Changes to a minibinder against the DNA-binding protein YbaB

The target was the DNA-binding protein YbaB from Actinoplanes.

Target sequence: MDEGGILGPDGARDYLRGWQGRVDRMAVDARAVSERLGNLRVTAEDANGIAEVTIDSTGALVDIRFSERIQHAQPDVVSRAVLNAVREARSSAADRSRQIVLDIMGGESAAGRAIADRMAEQLRGPDSGGAGRGVEG

Starting minibinder: SDDDDDEVIRRIARRIRRELSSIPNPNHRAFFGREIVKAAARSLPGRISRRAAIRIMRKLLELFEA

Co-folded model of the target and the binder:
Amino acid sequence: MDEGGILGPDGARDYLRGWQGRVDRMAVDARAVSERLGNLRVTAEDANGIAEVTIDSTGALVDIRFSERIQHAQPDVVSRAVLNAVREARSSAADRSRQIVLDIMGGESAAGRAIADRMAEQLRGPDSGGAGRGVEG
Amino acid sequence: SDDDDDEVIRRIARRIRRELSSIPNPNHRAFFGREIVKAAARSLPGRISRRAAIRIMRKLLELFEA
Repeated sequence: MDEGGILGPDGARDYLRGWQGRVDRMAVDARAVSERLGNLRVTAEDANGIAEVTIDSTGALVDIRFSERIQHAQPDVVSRAVLNAVREARSSAADRSRQIVLDIMGGESAAGRAIADRMAEQLRGPDSGGAGRGVEG
Repeated sequence: SDDDDDEVIRRIARRIRRELSSIPNPNHRAFFGREIVKAAARSLPGRISRRAAIRIMRKLLELFEA
């Protein structure tokens, strides 16, 4: 006789039905989130307005545009501008992805919040430092 | 045993993966597969042990599959 005997057949069936319903809801919501993330594009600029980058929900770079200011910038300044713009875009993408999850899966639920936080964490990456903010510009 | 507990977890994971099969992006399937299992496990009462939670889920799977 073990703890499994505490649940009678009707109690276990009700619990399984509830559990399955929660899993089904999260799976439907996951599909919706996945579709929204597929459309996500985030554009950011460096603080000096030299470079503008656009990334997708995976953090992949899909576009770069430079301002006319590039004509007066040293190459290393341009390189730093791109990296700063990417850092800002990844921070914004993490925030937006978090919000997409919360909007669809419910911000009031602990499960929805945990999933949203994990999604954002994955986008920022473990070595982004101050959560992707430009900290030492 | 740990082997029996692992089998319960694997059966649950297979069920969740089936529910997620319509998601085209494989990274999203993997991500949500892991996170939904975690979320489902956390919906169990917080005062029971992991082993007790697995026994309950094993019992539920037996009733569902009968």

All structures and effects on binding were predicted by computation, and none was measured.

The first variant carried E35D. Binder E35, in the second helix, lay against target I115 and R118 and formed a salt bridge with the latter. The predicted verdict was greatly reduced binding. The variant could not be placed reliably on the target. Aspartate keeps the charge but is one methylene shorter and less suited to a helix, so reach or local shape probably mattered.

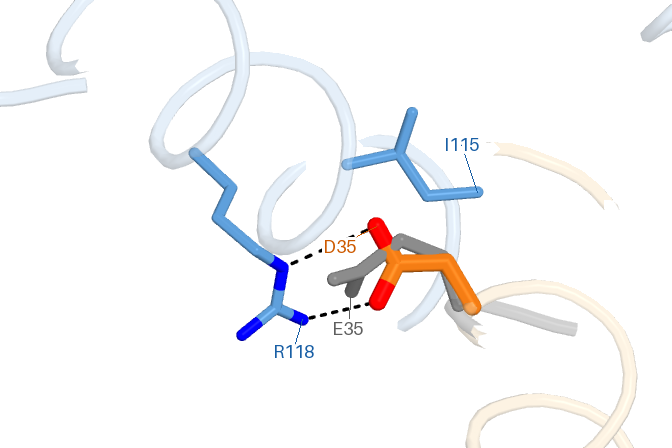
E35D is shown beside target I115 and R118, with the old side chain gray, the new one orange and target residues blue. Only one of the repeated predictions is pictured each time, with dashes for its possible hydrogen bonds; the text goes by what most predictions agree on, which may be fewer bonds.

D3A changed a residue in the binder's N-terminal loop that had no stable contact with the target. The variant was predicted to bind about as strongly as the parent sequence, still the starting design. Alanine found no steady partner either, and a new contact between binder L60 and target W19 brought no evident benefit.

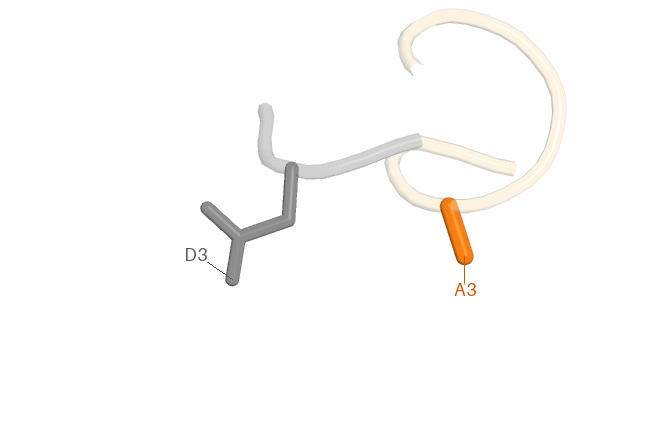
D3A is shown with the old binder overlaid on the new pose and no target residue near enough to draw.

E35M replaced the binder glutamate that met target I115 and R118. Binding was expected to be on par with that of the parent sequence. Methionine rested against both residues without a salt bridge. This suggested that a long, flexible side chain could serve here even without a charge.

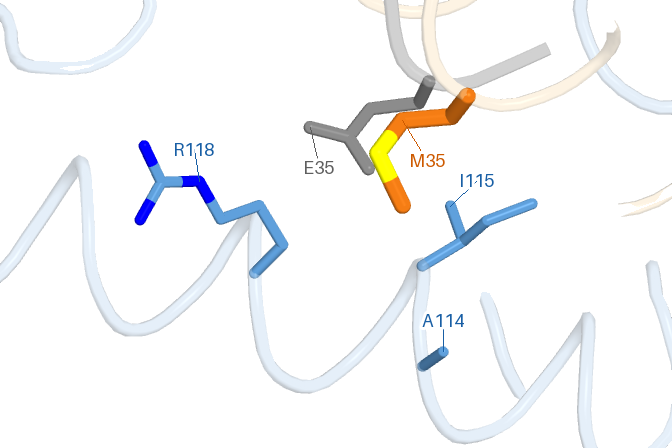
E35M is shown with target A114, I115 and R118.

S43Y altered a serine in the binder's second helix that only grazed target Y15, W19 and R22. The change moved predicted binding little in either direction. The tyrosine reached target A111 and made a backbone hydrogen bond with Y15, but the added contacts did not translate into a gain.

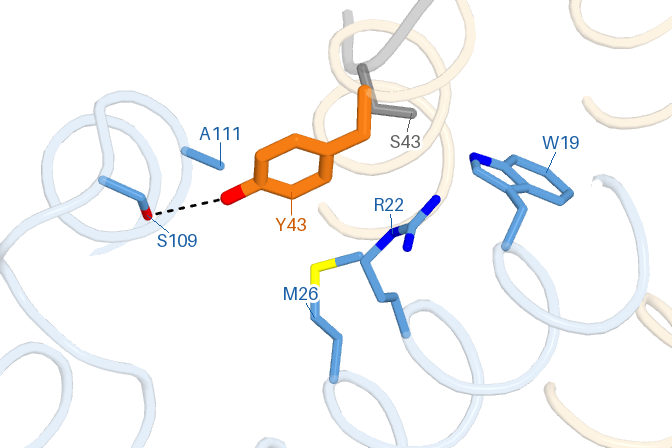
S43Y is shown with target W19, R22, M26, S109 and A111.

D4L changed another N-terminal aspartate of the binder with no lasting target contact. Predicted affinity went up, and the variant became the parent sequence. The leucine settled against target L16. Elsewhere, binder I48 met target A12, and binder L44 and R47 formed backbone hydrogen bonds with target Y15 and L7, respectively. Replacing a charge with a nonpolar group probably let the binder cover more of this hydrophobic end of the site.

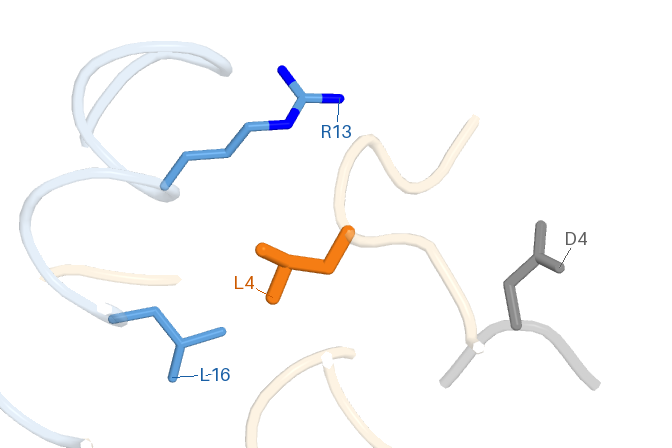
D4L is shown with target R13 and L16, with the old binder overlaid on the new pose.

I23Y/I36F/A40V enlarged three binder residues. I23 had touched target A30, R31 and S34, I36 had touched M26 and A27, and A40 had lain against W19 and V23, with a backbone hydrogen bond to W19. Relative to the parent sequence, the combination seemed to strongly disfavor the modelled complex. No dependable binding geometry emerged. Crowding against the target helix was a plausible cause, although no single change could be blamed.

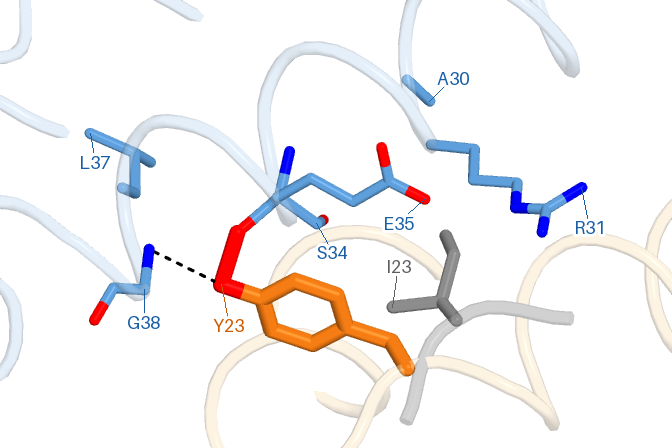
I23Y is shown with target A30, R31, S34, E35, L37 and G38.

In R15I/L20V/R34Y, binder R15 had formed a salt bridge with target D24, L20 had rested on target A27, and R34 had only brushed target Q122. The computed verdict was reduced binding. I15 still touched D24 but could not pair with its charge, while V20 and Y34 had no steady partners. The lost ion pair or the shorter side chain at position 20 may have contributed, but their effects were not separated.

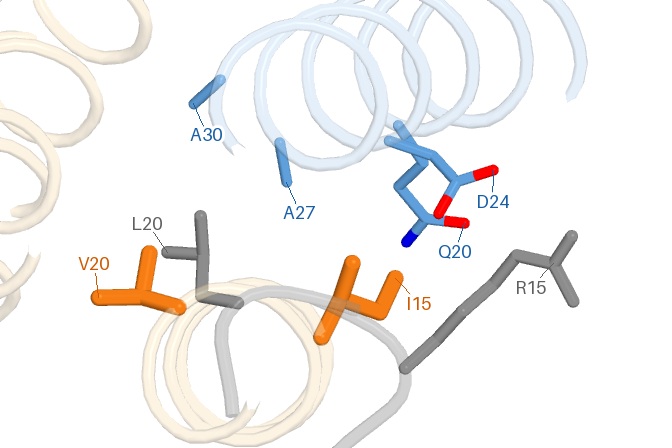
R15I and L20V are shown with target Q20, D24, A27 and A30.

E35L exchanged the binder glutamate lying across target I115 and R118 for leucine. This variant was predicted to bind more weakly than the parent sequence. Leucine kept I115 but lost R118. Since methionine had been tolerated, the likely fault was the shorter, branched shape more than the missing charge.

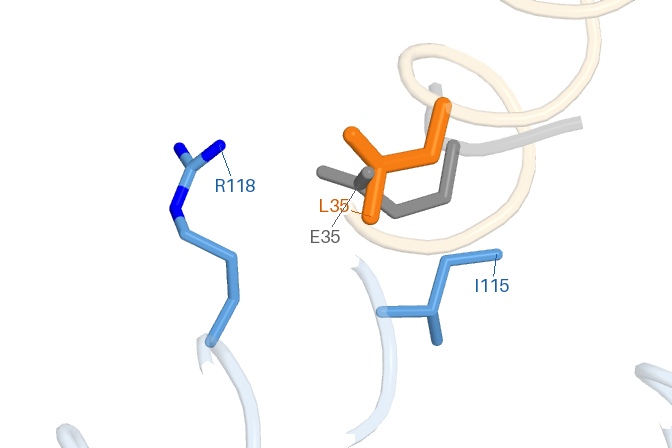
E35L is shown with target I115 and R118.

R15Q changed, on its own, the binder arginine paired with target D24. Expected binding was comparable to that of the parent sequence. Glutamine made only glancing contact with D24, so the salt bridge appeared dispensable and was unlikely by itself to explain the result for R15I/L20V/R34Y.

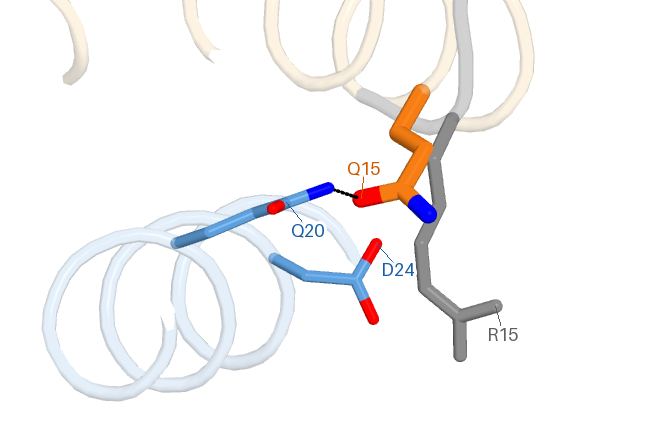
R15Q is shown with target Q20 and D24.

F32V replaced a ring in the binder's second helix that sat among target A30, V33, I115 and M119. The change pushed predicted binding sharply downward. Valine touched only I115, and the binder shifted, with its H28 losing target S34 and its I23 losing target R31. In this sequence, nothing seemed to take over the ring's hydrophobic contacts, and valine's branching next to the backbone may also have suited the helix poorly.

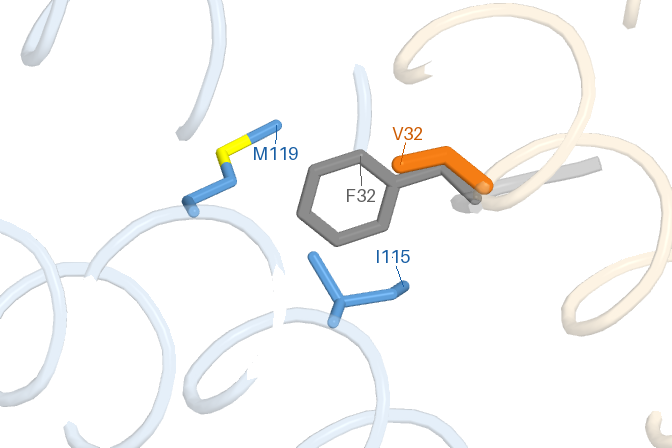
F32V is shown with target I115 and M119, with the old binder overlaid on the new pose.

E35Y put an aromatic ring in place of the binder glutamate facing target I115 and R118. Predicted affinity fell steeply. Tyrosine touched both residues and hydrogen-bonded to R118, yet binder L44 and I48 lost contacts with target Y15, and binder L60 lost target W19. The rigid ring may have fitted locally only at the expense of the far end of the interface.

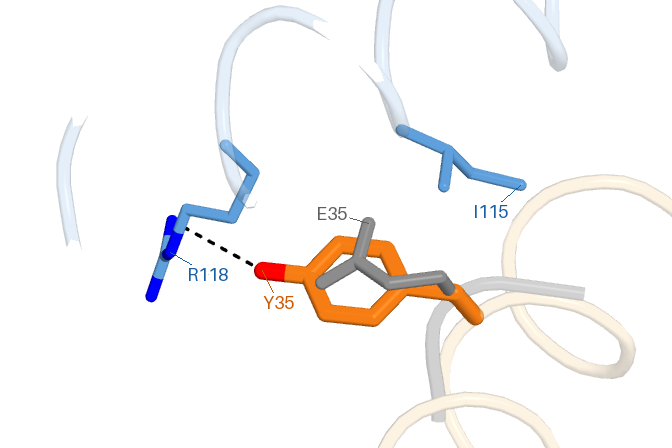
E35Y is shown with target I115 and R118.

S22Q lengthened a residue in the binder's first helix that touched and hydrogen-bonded to target R31. Relative to the parent sequence, it seemed to leave predicted complex formation unaffected. Glutamine kept the contact without the hydrogen bond, while binder E19 gained a salt bridge with R31. One polar interaction may simply have replaced another.

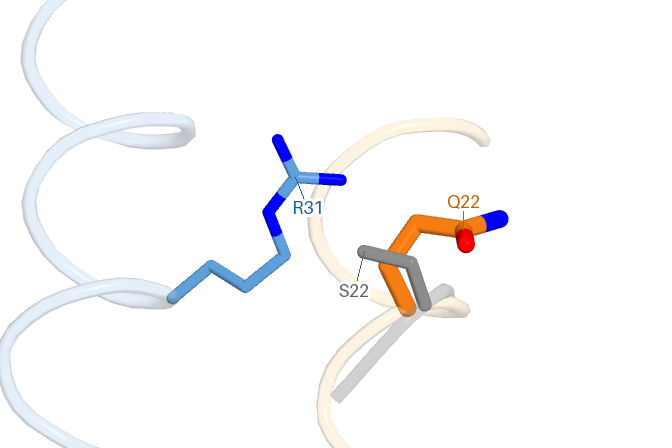
S22Q is shown with target R31.

In D3E/L20T/F31I, binder D3 had by now been touching target P9, L20 had met A27, and F31 had spread across I115, R118, M119 and Q122. The predicted verdict was weaker binding. E3 and T20 had no stable partners, I31 retained only R118, and backbone hydrogen bonds with target Y15 and L7 disappeared. As in R15I/L20V/R34Y, a shortened residue 20 accompanied the decline, which hinted at a role for leucine without establishing it.

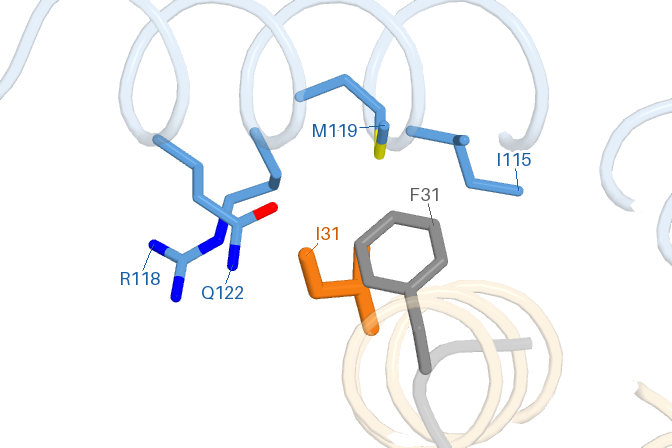
F31I is shown with target I115, R118, M119 and Q122.

F31E placed a charged residue where the binder's ring had covered target I115, R118, M119 and Q122. The variant was computed to bind about as well as the parent sequence. Glutamate hydrogen-bonded to Q122, while binder F32 gained target S34 and binder E35 gained target A114. Despite its broad contacts, the ring at position 31 was apparently replaceable.

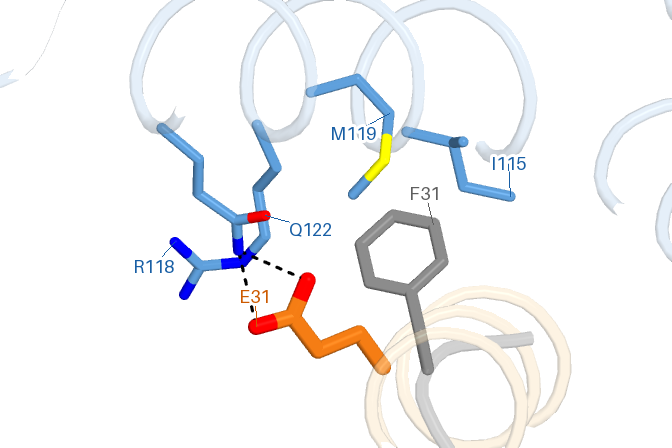
F31E is shown with target I115, R118, M119 and Q122.

R47F changed a binder loop residue that lay against target L7 and Y15 and shared a backbone hydrogen bond with L7. Binding was expected to be stronger than that of the parent sequence, and the change was kept alongside D4L. Phenylalanine contacted target L7, A12 and Y15, and binder P45 came against target Y15 and W19. Although backbone hydrogen bonds were lost, a ring probably suited this nonpolar patch better than a charged side chain.

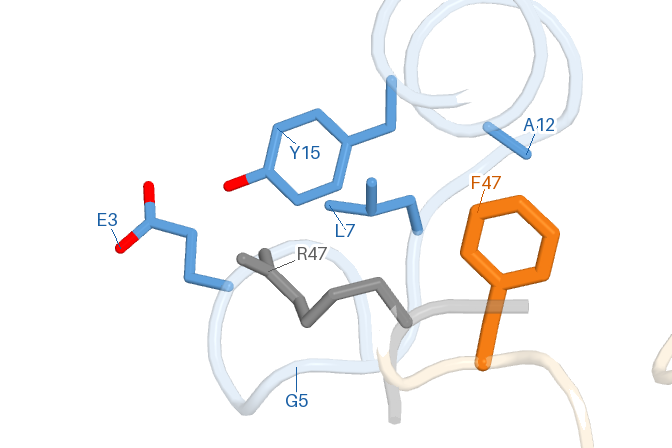
R47F is shown with target E3, G5, L7, A12 and Y15.

In I23F/H28Q/F31I, binder I23 had touched target A30, R31 and S34, H28 had lain against L37 and hydrogen-bonded to S34, and F31 had covered I115, R118, M119 and Q122. Together the changes pushed predicted binding upward, and all three entered the parent sequence. F23 rested on A30 and S34, and I31 on I115, R118 and M119. Q28 touched M119 and hydrogen-bonded to both the backbone and side chain of target S57, while binder S22 took up hydrogen bonding to S34. The new polar network may have helped, but credit could not be assigned to one change.

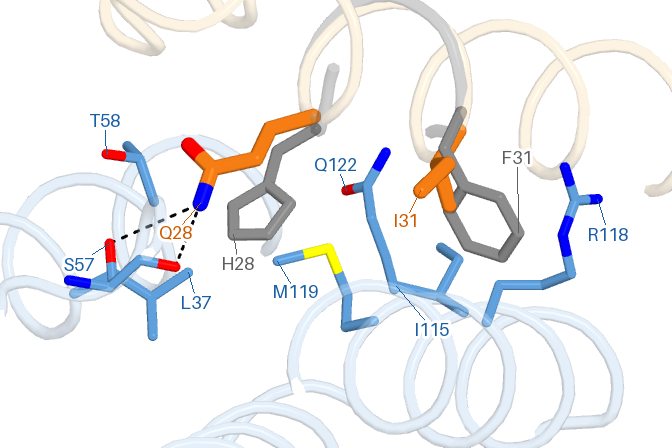
F31I and H28Q are shown with target L37, S57, T58, I115, R118, M119 and Q122, with the old binder overlaid on the new pose.

F32A removed the binder ring that contacted target A30, V33, I115 and M119. Predicted affinity rose, and this variant became the parent sequence. Alanine only skimmed I115 and M119, but binder F23 now reached target V33, and binder L20 met target A30. F23, absent when F32V was tried, had probably taken over part of the vacated space. Alanine also favors a helix more than valine does, so both context and shape could account for the contrast.

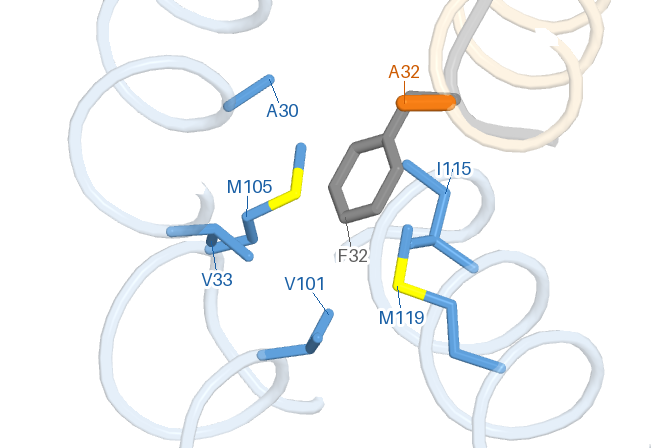
F32A is shown with target A30, V33, V101, M105, I115 and M119.

V8L extended a residue in the binder's first helix that had scarcely reached target Q20. Relative to the parent sequence, it seemed to make little difference to the modelled complex, and it was not retained. Leucine lay against Q20, but binder R11 lost its hydrogen bond to that residue, so the two effects may have cancelled.

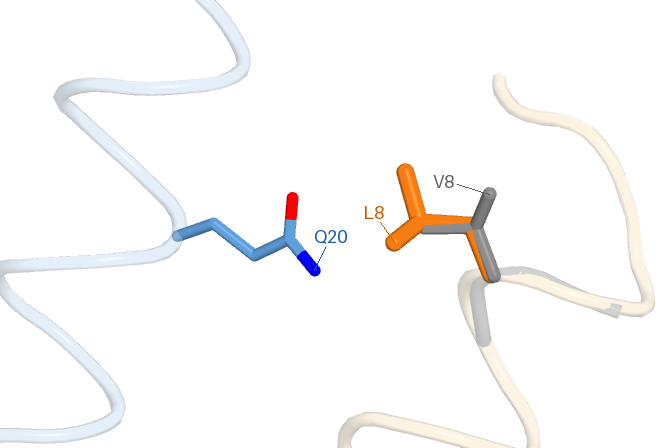
V8L is shown with target Q20.

The best design overall carried D4L/I23F/H28Q/F31I/F32A/R47F. It had a confidently modelled interface and was predicted to bind far better than the starting design.

Final minibinder: SDDLDDEVIRRIARRIRRELSSFPNPNQRAIAGREIVKAAARSLPGFISRRAAIRIMRKLLELFEA

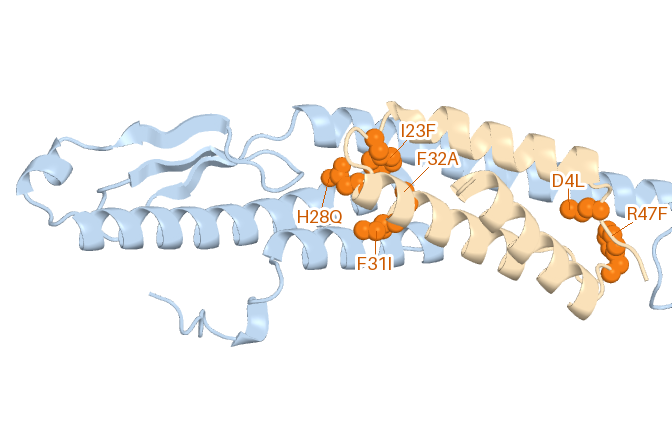
The final complex is shown with the target pale blue, the binder pale orange and the side chains that differ from the start as orange spheres.

The predictions favored hydrophobic cover at two parts of this target. At one end, binder L4 and F47, supported by L44, P45 and I48, covered target A12, Y15, L16 and W19, and both positions did better with nonpolar side chains than with the original charges. At the other, binder F23 met target A30, V33 and M119, with alanine preferred to a second ring at position 32. Polar S22 and Q28 supplied hydrogen bonds to target S34 and S57, although neither was shown to be essential.

Against target I115 and R118, the predictions favored a long, unbranched residue at binder position 35, either glutamate or methionine, and disfavored aspartate, leucine and tyrosine. They also argued against valine at 32 while position 23 was isoleucine and, less certainly, against shortening L20 or enlarging positions 23, 36 and 40 together. Binder positions 3, 8, 15, 22, 31 and 43 each tolerated a single change, and a contact added or a salt bridge removed did not by itself foretell a change in predicted binding.